A minibinder against a putative Se/S carrier protein-like domain

A proline on one of the target's strands marks this site. With the isoleucine before it, it forms a nonpolar patch within a surface that also carries several arginines. The target is a putative Se/S carrier protein-like domain-containing protein from Peptostreptococcaceae, and a 93-residue minibinder meets it through the binder's first and third helices. All structures and binding effects here are computed, and none was measured experimentally.

Target sequence: MDTMYFISFNSTHHSMRLDKILRDNNINIKTIPTPREVTSSCGLSIVFNIEDLEKIKQKIEEFEIDYFGIFKMEKTKDGKRIITKL

Starting binder sequence: SPAAEEETRLALTAFALALAAFAKALDEEGDDDEEKIEKLFNKALKAQRAARKLVEANGTPNQIEEFKQIVEMMKEVVAGTKYAEKLGPLIDQ

This is the structural model for those sequences.
Amino acid sequence: MDTMYFISFNSTHHSMRLDKILRDNNINIKTIPTPREVTSSCGLSIVFNIEDLEKIKQKIEEFEIDYFGIFKMEKTKDGKRIITKL
Amino acid sequence: SPAAEEETRLALTAFALALAAFAKALDEEGDDDEEKIEKLFNKALKAQRAARKLVEANGTPNQIEEFKQIVEMMKEVVAGTKYAEKLGPLIDQ
């Protein structure tokens, strides 16, 4: 739980499309509301394992998925959250 | 079973979507439309209870973790608002 990687989207349509594509290809993901630290309006995000990043990028390109960004979220020792765009 | 796993997946997505709609309304309407905010929270709470029932009955380890993560986010969304004292205690664990 200290580090989380996620993809945020411009629309729920594209988040749900990618969710189905990745699960159909046996890529282990979770779908959650977009963390509020990223933006106030992106809706759903896909949480993924970092070792799957390149495969996920290939699916995004292949199916022309419109997304907002790919992020890493870390919880620091003092409890603050740091978000880095990948 | 594949059918039970798919039903649970759809319930988790519905929960996440309902929570996202609640969070969006908070950002846009905040203090201006308490009725809308509470209606969307109740929708998210209903979706949470439906997802919990399915996760408890048939959830895979990954689905159990997904459910717990969305519930944690629901608590964080409410905690940062004026609704924390009224709505926060209603969220199941």

Each round modifies the best design so far and is compared with it. Residues belong to the binder unless identified as the target's.

Round 1. D27H replaces an aspartate in helix 1 that forms a salt bridge with target R36. Following this replacement, the binder is expected to bind less tightly, and D27 stays. The variant cannot be placed reliably on the target, so its contacts are unknown, but losing negative charge near the arginine may be the cause.

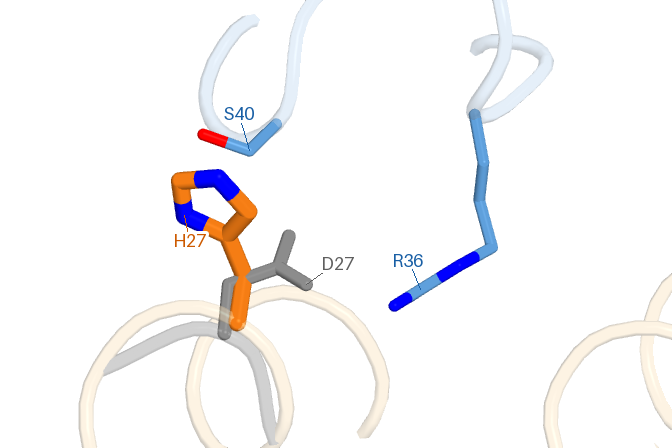
D27H laid onto the earlier design's pose, with the old side chain gray, the new one orange and target R36 and S40 blue. Only one of the repeated predictions is pictured each time, with dashes for its possible hydrogen bonds; only those that persist from model to model count as bonds in the text.

Round 2. A23Q lengthens a helix 1 alanine that only grazes target R36. In the model, this variant looks like a far better binder, and it is carried forward. Q23 hydrogen bonds to the backbone of target T34 and lies against target R36. These contacts probably outweigh the loss of the salt bridge between E65 and target K30.

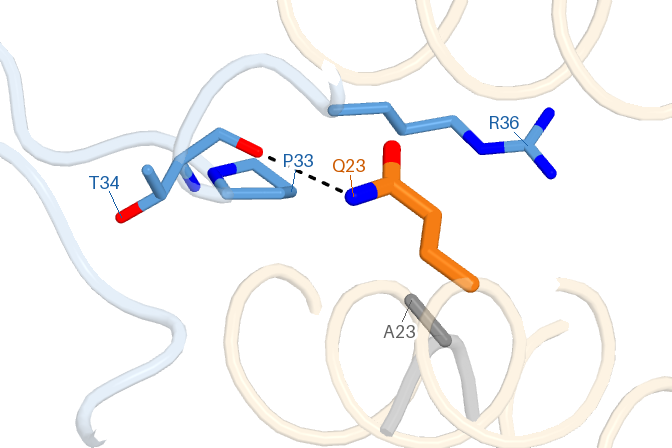
A23Q with target P33, T34 and R36.

Round 3. Q23R exchanges that glutamine, with its contacts to target T34 and R36, for arginine. When introduced, it greatly impairs predicted binding, so Q23 remains. Arginine keeps both contacts, while T13 and L17 gain contact with target M16 and T12, respectively. However, its positive charge sits close to target R36, and repulsion is the likely penalty.

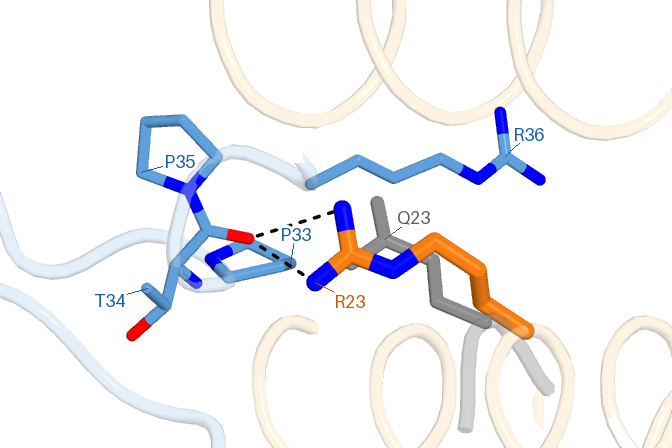
Q23R with target P33, T34, P35 and R36.

Round 4. L17I alters a helix 1 leucine resting on target L44. The replacement is predicted to be detrimental to binding, and L17 is kept. Isoleucine still touches target L44, so the contacts do not explain the difference.

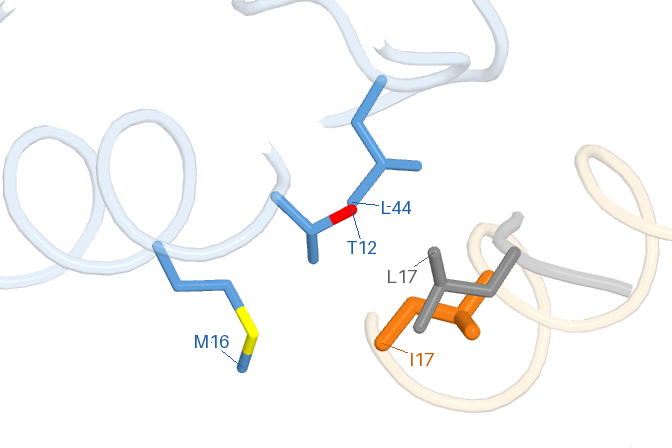
L17I with target T12, M16 and L44.

Round 5. Q69L replaces a helix 3 glutamine lying against target I32. With it, the binder is expected to bind more tightly and becomes the best design so far. Leucine reaches both M4 and I32 of the target, whose nonpolar side chains probably suit a hydrocarbon better than an amide. Elsewhere, N62 settles against target N28 and K30, hydrogen bonding to the lysine, while E66 loses its salt bridge to target R23.

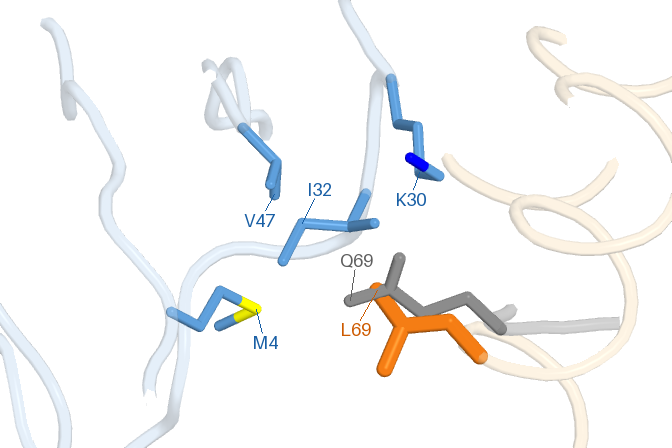
Q69L with target M4, K30, I32 and V47.

Round 6. E76D shortens the helix 3 glutamate paired with target R81. The modelled variant looks like neither a better nor a worse binder, and E76 stays. Aspartate makes the same salt bridge, which suggests that either acid is long enough.

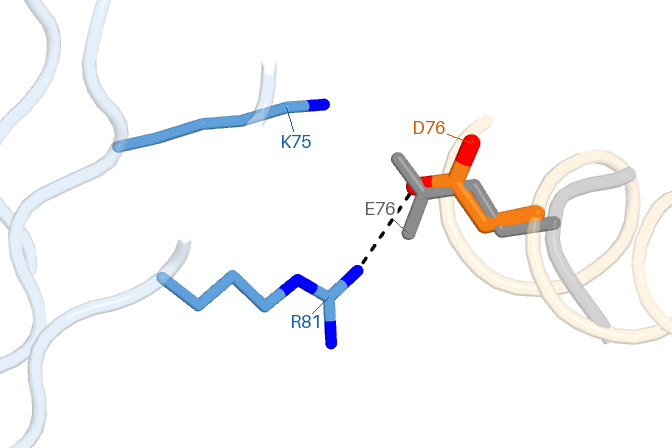
E76D with target K75 and R81.

Round 7. E66H changes a helix 3 glutamate that leans on target K30 and hydrogen bonds to the backbone of target T31. It has essentially no effect on computed binding and is not adopted. Histidine preserves both interactions and adds packing against target T31, while nearby contacts shift. Negative charge therefore seems unnecessary at this position.

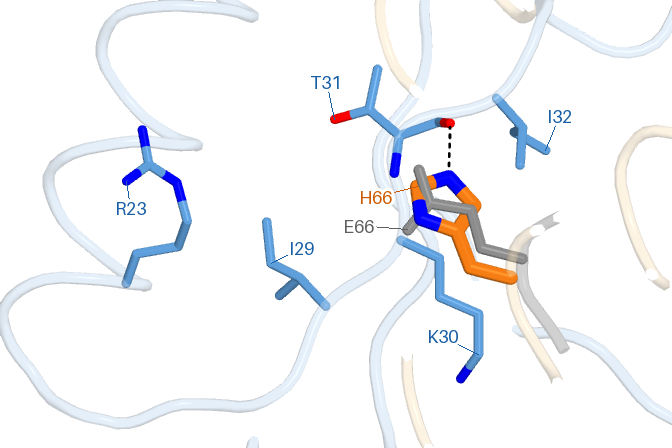
E66H with target R23, I29, K30, T31 and I32.

Round 8. K68D reverses the charge of a helix 3 residue with no lasting target contact. The replacement is predicted to be neutral for binding, and K68 remains. Aspartate also stays clear of the target, which probably explains the tolerance, although N62 loses its packing against target N28.

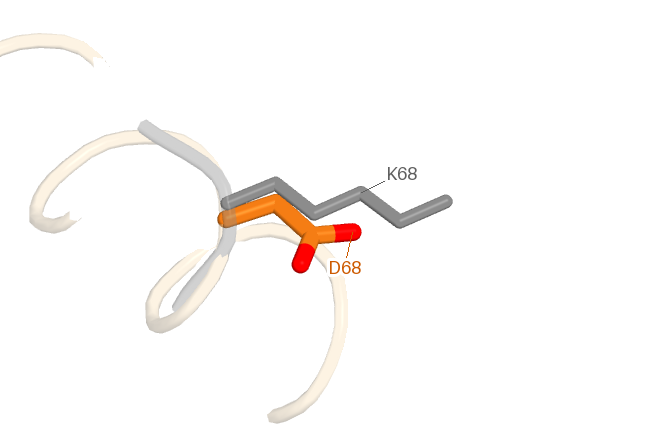
K68D, with no target residue close enough to be drawn.

Round 9. A16L enlarges a helix 1 alanine seated on target I32 and P33. Following this replacement, the binder is expected to bind far less tightly, so A16 is retained. Leucine additionally reaches target T31 and L44, but I70 loses contact with target I32, and N62 no longer lies against target N28. The extra bulk may prevent helix 3 from seating properly, despite the wider contacts of leucine itself.

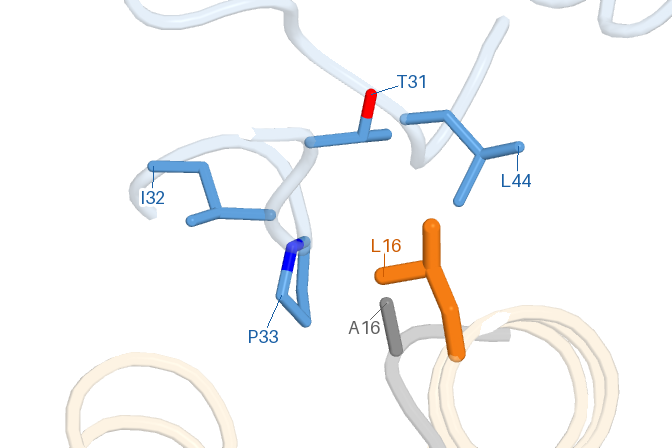
A16L with target T31, I32, P33 and L44.

Round 10. R9K and D27E are made together in helix 1, where R9 lies against the similarly charged target R23 and D27 pairs with target R36. In the model, the variant looks about as good a binder as the best design so far, and neither replacement is kept. K9 remains beside target R23 but gains a salt bridge to target D19 and a hydrogen bond to target T31, while E6 pairs with target R23. E27 only brushes target R36, and Q23 loses its packing there. Gains and losses may cancel, though the individual effects cannot be separated.

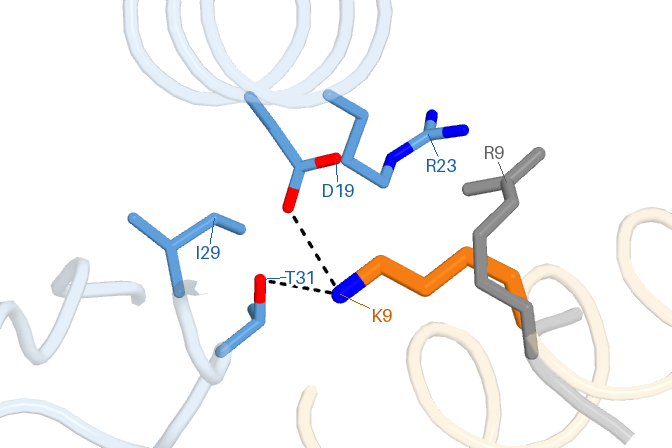
R9K with target D19, R23, I29 and T31.

Round 11. A16L and D27L put leucines in place of the alanine on target I32 and P33 and the aspartate paired with target R36. Introduced together, they greatly impair predicted binding, and both are dropped. No dependable model of the complex emerges. Crowding at position 16 could suffice, given round 9, so the contribution of D27L is unknown.

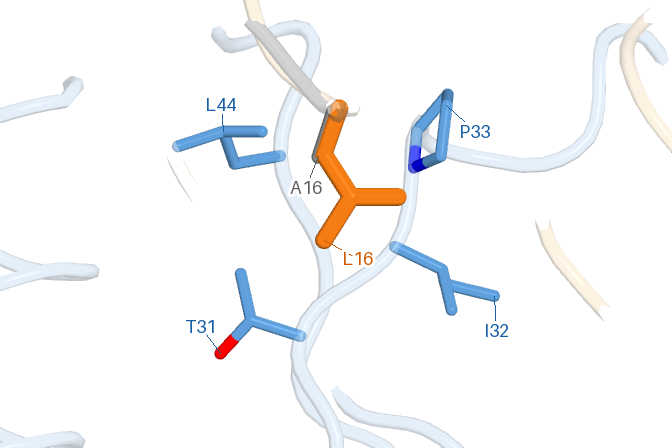
A16L laid onto the earlier design's pose, with target T31, I32, P33 and L44.

Round 12. L69Y replaces the helix 3 leucine touching target M4 and I32. Applied to this binder, it is predicted to be detrimental, and L69 stays. Tyrosine touches the same residues, and E66 regains its salt bridge to target R23, but N62 loses packing against target N28 and its hydrogen bond to target K30. The larger ring may shift how the helix sits.

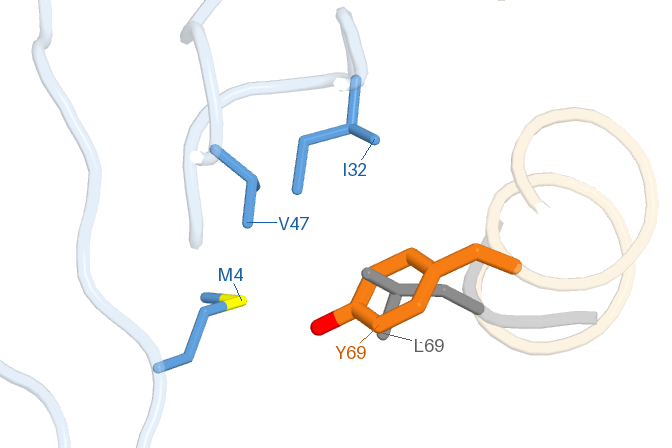
L69Y with target M4, I32 and V47.

Round 13. L19I changes the branching of a helix 1 side chain resting on target P33. The binder is expected to bind about as tightly as before, and L19 is kept. Isoleucine maintains the proline contact, while A16 loses its own and L26 meets target R36. Either aliphatic shape appears to fit.

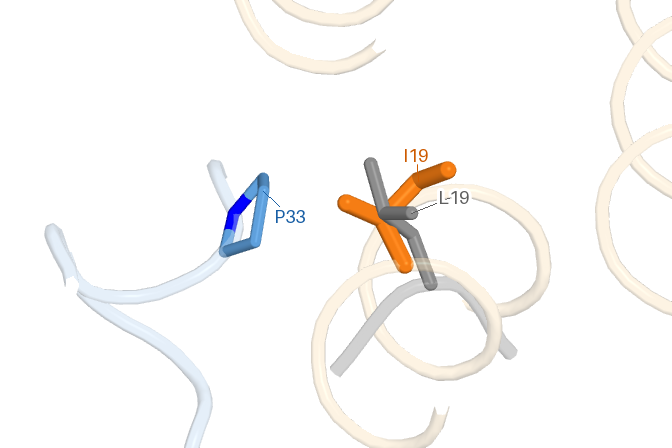
L19I with target P33.

Round 14. T13L and E66Q are combined. T13 in helix 1 scarcely reaches target M16, while E66 in helix 3 contacts target K30 and the backbone of target T31. The modelled variant looks like a better binder, and both replacements are carried forward. L13 now rests against target M16, and Q66 preserves the glutamate's packing and hydrogen bond. Added nonpolar contact is a plausible reason, but neither replacement is tested alone, so the gain belongs to the pair.

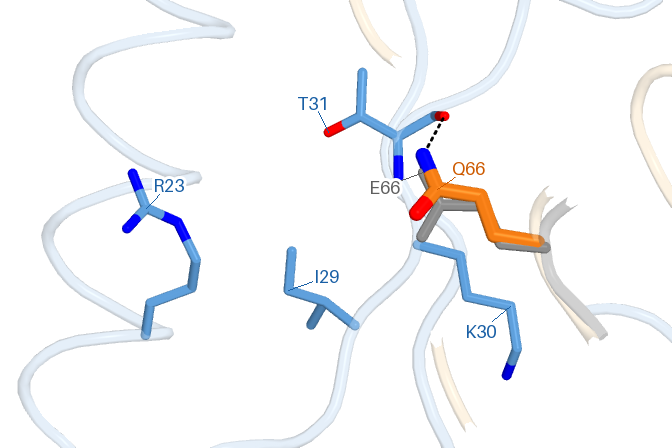
E66Q with target R23, I29, K30 and T31.

Round 15. A16L is made in the design carrying L13 and Q66, where the alanine still sits on target I32 and P33. Here it impairs computed binding, and A16 remains. Leucine touches target T31, P33 and L44, but neither it nor I70 contacts target I32. As in round 9, the space seems too small for it.

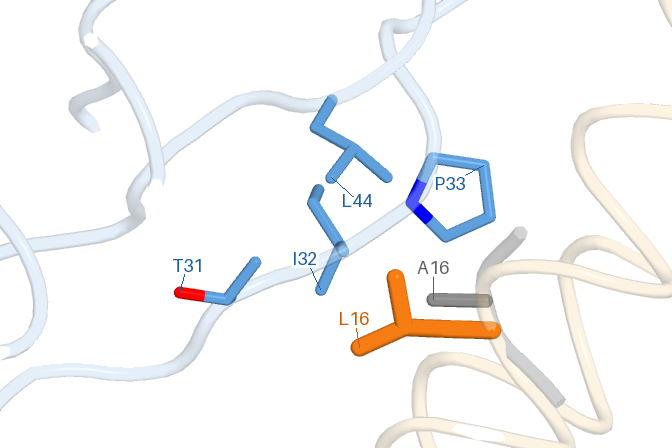
A16L with target T31, I32, P33 and L44.

Round 16. A20E and Q66D replace a helix 1 alanine lying against target G43 and the helix 3 glutamine contacting target K30 and T31. The pair is predicted to be highly detrimental to binding and is not kept. The model finds no trustworthy binding arrangement. Glutamate may lack room beside the target's glycine, or aspartate may be too short for the backbone hydrogen bond, but neither cause is isolated.

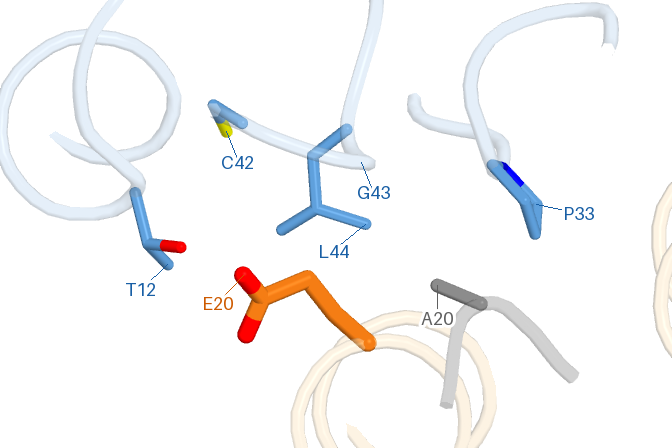
A20E with target T12, P33, C42, G43 and L44.

The best design overall carries T13L, A23Q, E66Q and Q69L. It is predicted to bind far better than the start, and its interface is modelled with confidence.

Final binder sequence: SPAAEEETRLALLAFALALAAFQKALDEEGDDDEEKIEKLFNKALKAQRAARKLVEANGTPNQIEQFKLIVEMMKEVVAGTKYAEKLGPLIDQ

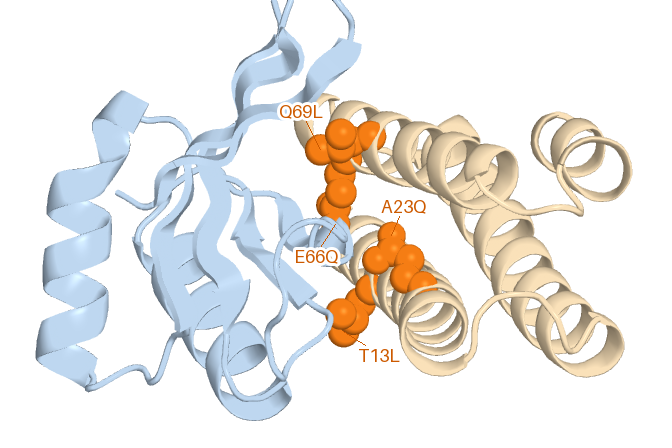
The whole final complex, with the target pale blue, the binder pale orange and the side chains that differ from the start as orange spheres.

The predictions favor a close nonpolar fit over target I32 and P33, supplied by A16, L19, L69, I70 and M73. Size and shape matter: alanine is preferred to leucine at 16, and leucine to glutamine or tyrosine at 69. Isoleucine is tolerated at 19 but disfavored at 17, where leucine meets target L44. L13 against target M16 and the small A20 against target G43 extend this surface, although both are tested only through paired replacements.

Around it, the predictions favor glutamine at 23 to bond with the backbone of target T34, and acids at 27 and 76 facing target R36 and R81. N62 and a polar residue at 66, which need not be charged, supply hydrogen bonds along target N28 to T31. The main things to avoid are bulk at 16, a positive charge at 23, histidine in place of the acid at 27, and the combination of A20E with Q66D.